Q: What is the target, and where does the binder sit?

A: The target is flavodoxin, a small electron-transfer protein. The site spans several loops and neighbouring helices, mixing hydrophobic patches with exposed lysines. Every structure and outcome here is predicted rather than measured.

Q: Here is the target sequence: MNTIIIYSSKYGCTKDCANILKNKLSDNVTFVDINNNNNNKIELSKFDKIIIGSSIYVGSVSKKIQVLCNDNVELLNKKQVGIFLCCGFSEQADKYLKSNFPSSLLESANAIGIFGSEARLEKMKFLDKLIMKAVSKGNYDSFRISQDNIDNFLINLNS

And here is the starting minibinder, 63 residues long: HNFTPEELREIRRAARMRELIARIDELMEEGSSEEIMREIFRNLRELFRLMREAGPGQPFTII

Modelled complex:
Amino acid sequence: MNTIIIYSSKYGCTKDCANILKNKLSDNVTFVDINNNNNNKIELSKFDKIIIGSSIYVGSVSKKIQVLCNDNVELLNKKQVGIFLCCGFSEQADKYLKSNFPSSLLESANAIGIFGSEARLEKMKFLDKLIMKAVSKGNYDSFRISQDNIDNFLINLNS
Amino acid sequence: HNFTPEELREIRRAARMRELIARIDELMEEGSSEEIMREIFRNLRELFRLMREAGPGQPFTII
């Protein structure tokens, strides 16, 4: 079973979640940071399972992830696909999915996971930190990674 | 997807917020002249206005 994990991470949380998935899979896993992939040489047709993950920045999935999904939607609709988001406001996840992914992909995906986030303020640019403090009102208790959601995502993807 | 008018307004507001953030980042790289700082402040004021309109649970920076 050949699996590819393609992710976009701004401050490391999404990358860490992608690594957790990689370590829990028994498959042959190809691991791609889309921000360090400077061409479109990703041959998705070679993989049996395709996992696509992104952080959310002000309502938006990474542009490179959006382009990947839009350019390959017909192939992705025929593969075993998992989509995951790392976001701080999981109650908004349906809106993020709807505004960032083609509807046919969301309907055909075998697993959709909302993994939460960590507020890594020390790594944030000043403006991002200021925004985060304003929207959280200094309360970061809900900003945590959900291991249960990661485990459920893998169960759904492998079923 | 069919979006409601409210969903479209939210999408457009988020896009405008991203534009303002990018502009502020750009201005901060240009320097700290009085005119640059005034433009930064104007863009910050508009950004926070949009954040207040959006209310709780709006899309924000994620680690």

How do they meet?

A: The binder's first helix lies against target Val58, Tyr57, Leu127 and Ile131, and forms salt bridges to Lys95, Lys98 and Lys125. Its second helix meets target Leu130 and Ile131, and both terminal loops add contacts. This design is our initial reference, and a variant replaces the reference only by outranking it.

Q: What does Glu10Tyr + Gln58Met do?

A: It ranks about level with the reference. Binder position 10 trades its salt bridge with target Lys95 for packing against that lysine. In the binder's C-terminal loop, Gln58 only grazes target Phe89 and Tyr96, whereas methionine rests on Val135. Neither mutation is kept.

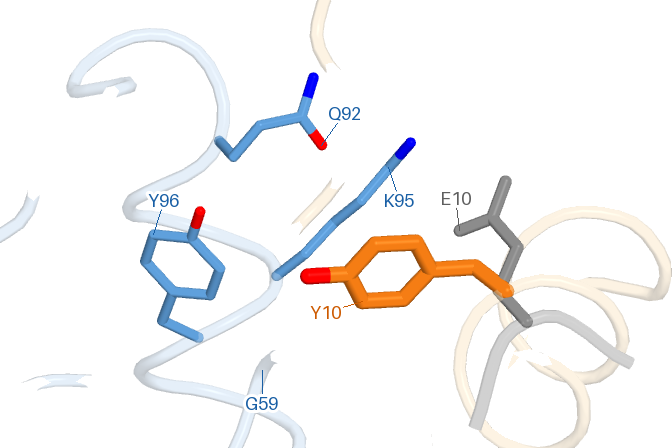
Glu10Tyr, with the old side chain in gray, the new one in orange, and target residues including Gln92, Lys95 and Tyr96 in blue. These views use one predicted model apiece and draw its polar contacts as dashes; a bond that most other predictions lack is treated as absent in the text.

Q: And Ile11Ala + Ile63Val?

A: That ranks lower. In the reference, binder Ile11 leans on target Ser99 from the first helix, and the terminal Ile63 touches target Cys13. Both mutations shorten a hydrophobic side chain, so lost packing is plausible, but the variant cannot be placed reliably enough to tell.

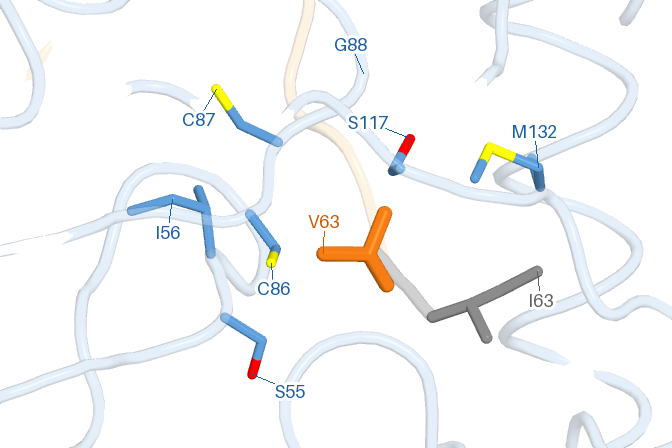
Ile63Val with target Ile56, Cys86, Cys87 and Met132.

Q: How about Phe60Trp + Ile63Phe?

A: The ranking hardly moves, so the reference stays. Tryptophan at binder position 60 meets target Val135 just as phenylalanine does, while position 63 shifts from target Cys13 to Met124 and Met132. The loop appears to accommodate these larger rings without benefiting.

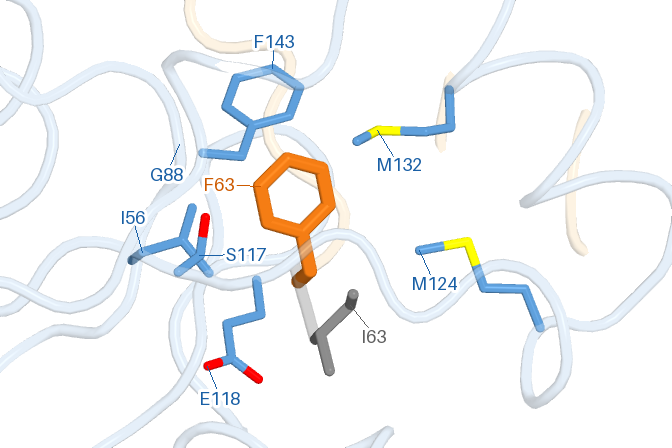
Ile63Phe with target Met124, Met132 and Phe143.

Q: What happens with Glu7Tyr + Met17Arg?

A: There is a large predicted loss. Both sit on the binder's first helix, where Glu7 pairs with target Lys98 and Met17 covers target Val58. No dependable bound arrangement emerges for the variant. Removing a salt bridge could hurt, as could putting a charge against a valine.

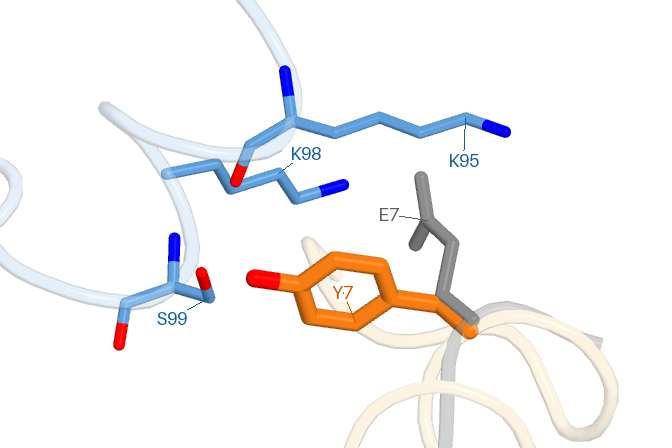
Glu7Tyr, laid onto the earlier design's pose, with target Lys95, Lys98 and Ser99.

Q: And Glu10Lys + Leu47Phe?

A: It scores far below the reference, and its placement is uncertain. Lysine would turn binder Glu10's attraction to target Lys95 into repulsion. On the second helix, a rigid ring may not fit where Leu47 meets target Ile131. Since the Glu10Tyr variant holds level, losing the salt bridge alone seems an insufficient explanation.

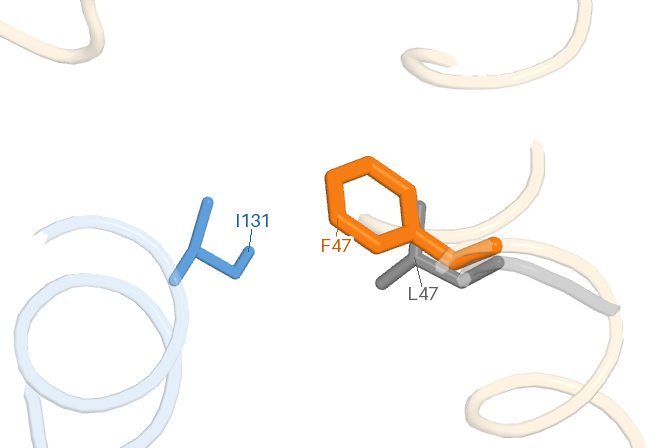
Leu47Phe with target Ile131.

Q: How does Ile21Trp + Phe60Trp fare?

A: It ranks far lower, with no trustworthy model of the complex. Binder Ile21 normally nestles among target Tyr57, Leu127 and Ile131, while Phe60 touches target Val135. Phe60Trp is tolerated in an earlier variant, so suspicion falls on tryptophan crowding the hydrophobic patch around position 21.

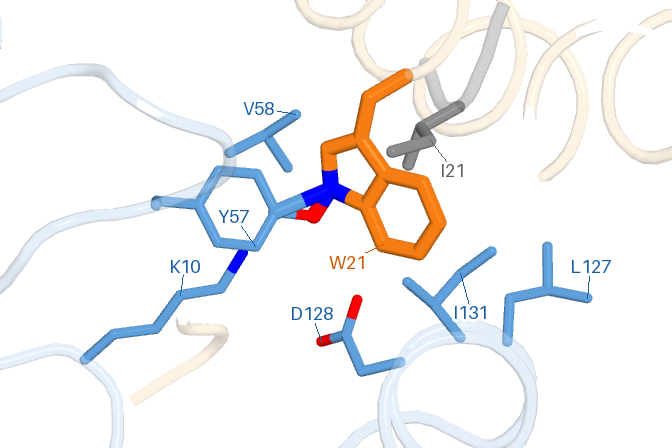
Ile21Trp with target Tyr57, Leu127 and Ile131.

Q: What about Asn2Leu + Arg18Lys?

A: That is a predicted loss. Binder position 2 keeps its hydrogen bond to target Lys98, which it makes through its backbone. Lys18 still lies against target Val58 and Ser60, but bonds to Ser60 in place of arginine's bond to the Val58 backbone. That exchange may be the cost, though the mutations are not separated.

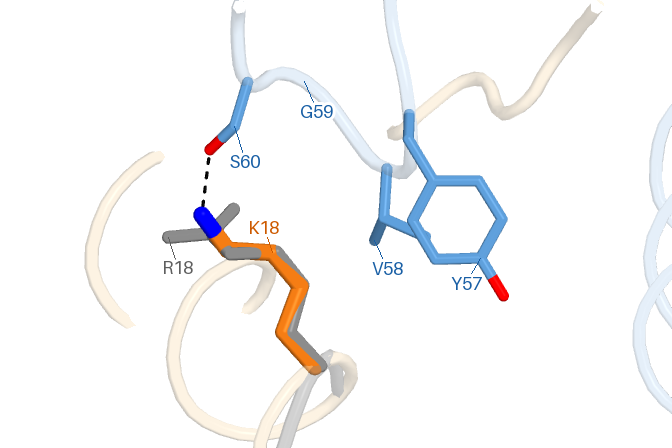
Arg18Lys with target Tyr57, Val58, Gly59 and Ser60.

Q: And Glu10Lys + Met17Phe?

A: This variant falls far below the reference, and its contacts cannot be read reliably. It reverses the charge facing target Lys95 and replaces the flexible methionine on target Val58 with a stiff ring. Both Glu10Lys variants drop sharply, which fits charge repulsion, but each carries another suspect.

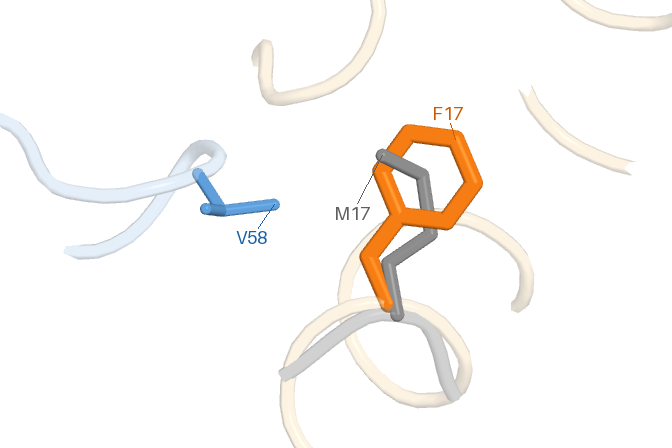
Met17Phe, laid onto the earlier design's pose, with target Val58.

Q: What comes of Ile21Ala + Gln58Val?

A: It ranks lower and has no well-defined docking. Alanine removes most of the side chain that reaches target Tyr57, Leu127 and Ile131, whereas binder Gln58 has only glancing contacts to lose. Together with the tryptophan variant, this suggests position 21 suits a medium-sized hydrophobic residue.

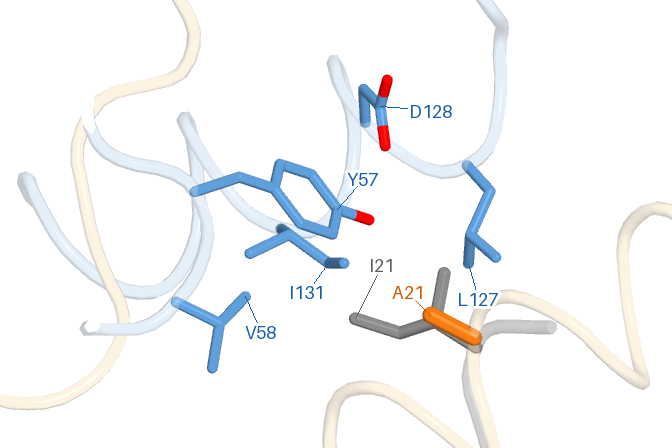
Ile21Ala with target Tyr57, Leu127 and Ile131.

Q: How about Asp25Glu + Ile62Val?

A: It roughly ties and is not kept. Binder position 25 loses its salt bridge to target Lys125 and sits near the like-charged Asp128. Position 62 goes from skimming target Tyr11, Ile56 and Gly88 to resting on Ile131. The loop also rearranges, with binder Phe60 leaving target Val135 for Gly59 and Tyr96. These changes may offset one another.

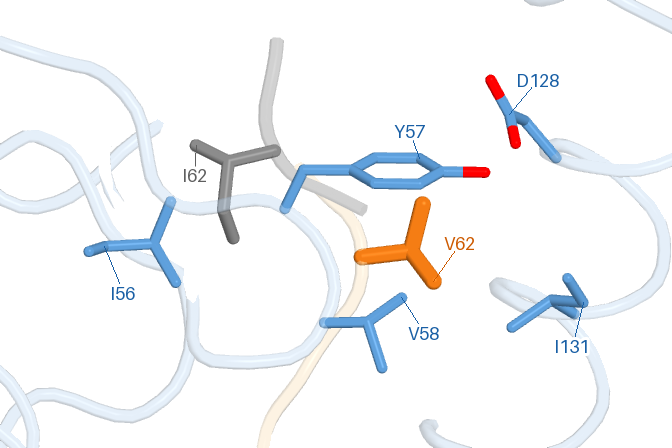
Ile62Val, with the old binder laid onto the new pose, beside target Ile56, Tyr57 and Ile131.

Q: And Met51Ile + Ile62Met?

A: There is no appreciable change, so the reference stands. On the binder's second helix, Met51 only brushes target Ile131, Ala134 and Val135, while isoleucine settles against Val135. Binder Met62 reaches target Met132. Closer hydrophobic contact does not automatically raise the ranking.

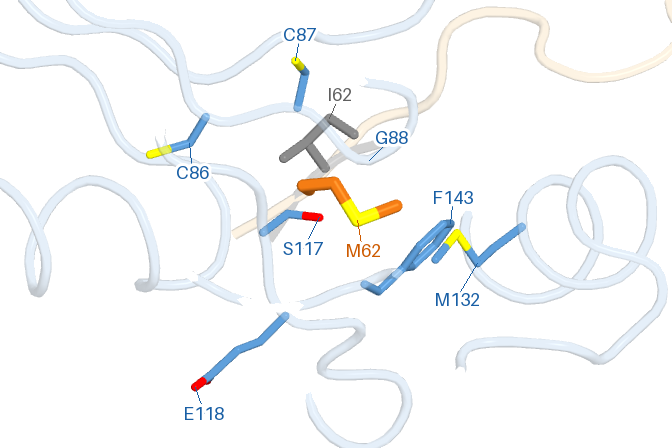
Ile62Met with target Cys87, Met132 and Phe143.

Q: What does Met51Trp + Pro59Lys give?

A: A large predicted loss, with no convincing bound position. Tryptophan may be too bulky beside the target helix bearing Ala134 and Val135. Lysine replaces the proline lying on target Tyr96 and could bring positive charge near Lys95. Either might be responsible.

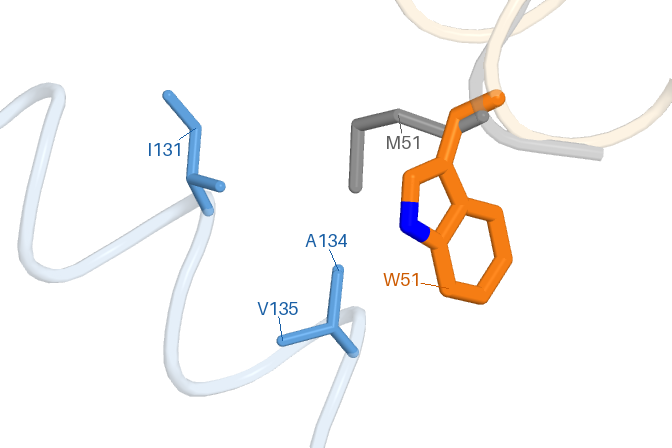
Met51Trp, laid onto the earlier design's pose, with target Ile131, Ala134 and Val135.

Q: And Pro59Tyr + Thr61Glu?

A: It scores far above the reference and takes its place. Binder Thr61 has only marginal contacts, but Glu61 fits against target Ile56, Cys87, Phe89, Tyr96 and Met132. It hydrogen-bonds to Tyr96 and the backbones of Gly88 and Phe89, while its own backbone pairs with that of Val58. Binder position 59 moves from target Tyr96 to Phe89 and bonds through its backbone to Gln92. Elsewhere, binder Arg18 gains packing on target Tyr57, and Met51 on Ala134 and Val135.

Q: Why would glutamate suit that spot?

A: A carboxylate can accept hydrogen bonds from backbone amides and a tyrosine hydroxyl, and glutamate probably reaches donors that threonine cannot. Still, the mutations arrive together, so the credit belongs to the pair.

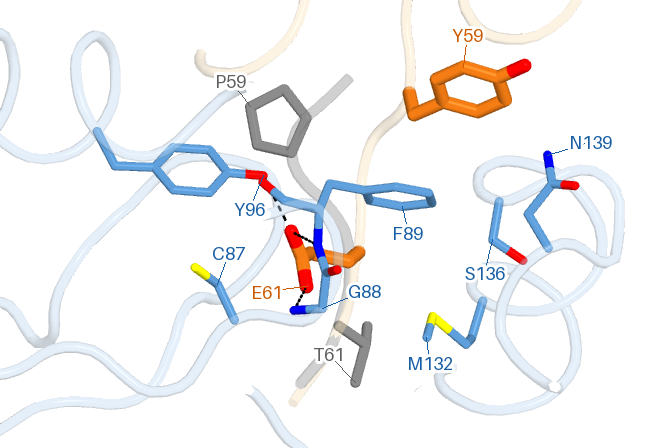
Pro59Tyr + Thr61Glu with target Cys87, Gly88, Phe89, Tyr96 and Met132.

Q: From there, what does His1Gln + Met51Ile do?

A: It ranks about the same, and neither mutation is adopted here. Binder His1 bonds to the backbones of target Lys98 and Phe101, whereas Gln1 makes only faint contact in this variant. Isoleucine at 51 covers the same target Ala134 and Val135 as methionine.

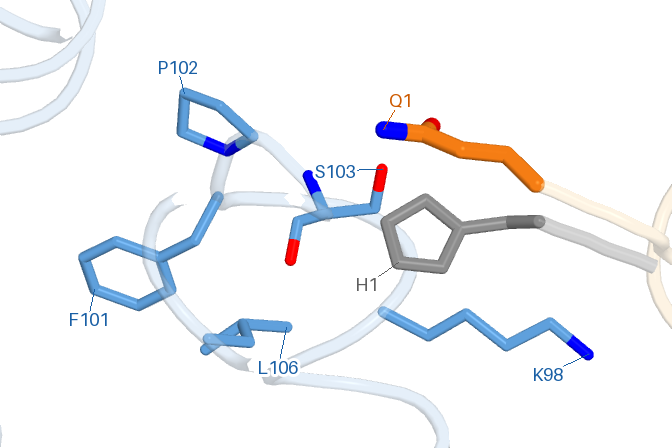
His1Gln with target Lys98, Phe101, Pro102 and Ser103.

Q: And His1Gln + Phe60Tyr?

A: That ranks higher and becomes the reference. This time Gln1 preserves histidine's hydrogen bonds and its packing against target Lys98 and Ser103. Binder Tyr60 keeps target Val135 and adds Val58. Binder Gln58 also closes onto target Phe89 and Gln92, and Glu7 onto Lys95. The new contacts point toward the tyrosine, although it is never tested alone.

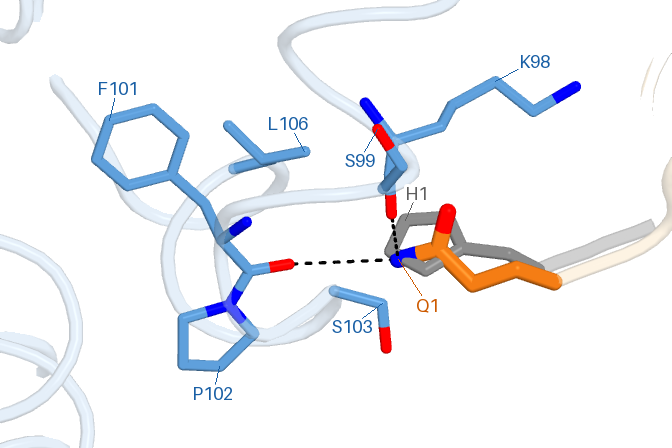
His1Gln with target Lys98, Ser99, Phe101 and Ser103.

Q: What about Met51Ile + Pro56Ala?

A: It brings a predicted gain, and both mutations are kept. Binder position 51 shifts from target Ile131 and Val135 to Ala134 and Val135. Position 56 has no consistent target contact before or after, but the backbone of neighbouring Gly55 now bonds to target Lys137. Removing proline may free the loop to make that bond. The earlier Met51Ile variants hold level, which fits this reading without proving it.

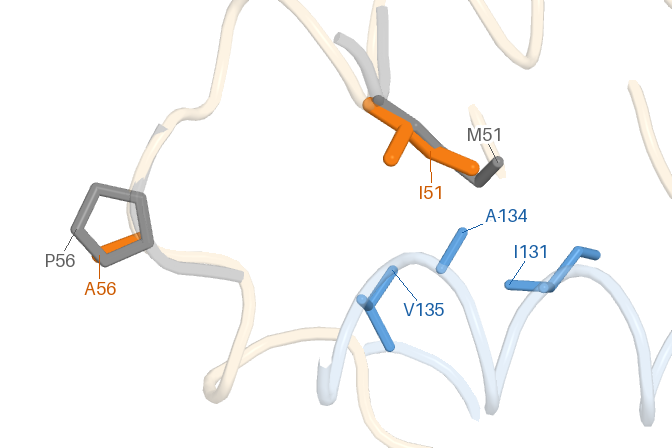
Met51Ile + Pro56Ala with target Ile131, Ala134 and Val135.

Q: Which design ranks highest overall?

A: The one carrying His1Gln + Met51Ile + Pro56Ala + Pro59Tyr + Phe60Tyr + Thr61Glu. It scores far above the start, and its interface is predicted with confidence.

Its sequence is: QNFTPEELREIRRAARMRELIARIDELMEEGSSEEIMREIFRNLRELFRLIREAGAGQYYEII

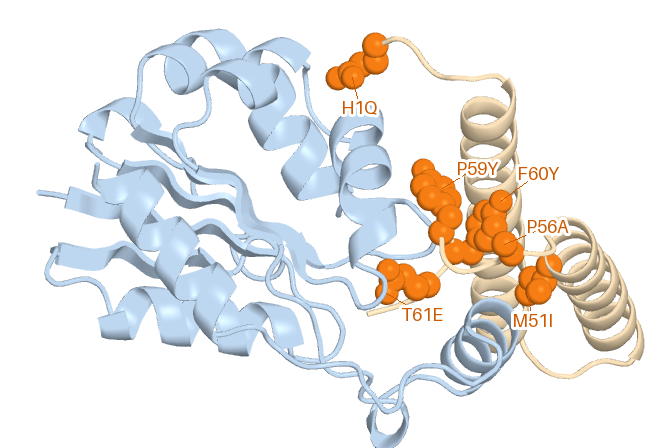
The whole final complex, with the target pale blue, the binder pale orange, and side chains that differ from the start as orange spheres.

Q: So what does this target want from a binder?

A: Along the helices, the predictions favor acidic residues at binder positions 7, 10 and 25, facing target Lys98, Lys95 and Lys125, though the latter two salt bridges appear dispensable. They favor arginine at 18, bonding to the target's Val58 backbone, and moderately sized hydrophobic residues at 17, 21, 47 and 51, covering target Tyr57, Val58 and the helix around Ile131.

In the C-terminal loop, they favor glutamate at 61, bonding to target Gly88, Phe89 and Tyr96, together with tyrosines at 59 and 60 and alanine at 56. In the final model, binder Tyr59 lies against target Gly59, Lys95 and Tyr96 and bonds to Ser99, while binder Ile62 and Ile63 extend the packing toward target Tyr57 and Phe143.

Because the mutations come in pairs, the cautions are inferences: avoid positive charge at binder positions 10, 17 and 59, bulky rings at 17, 21, 47 and 51, and trimming the isoleucines at 11 and 21 to alanine.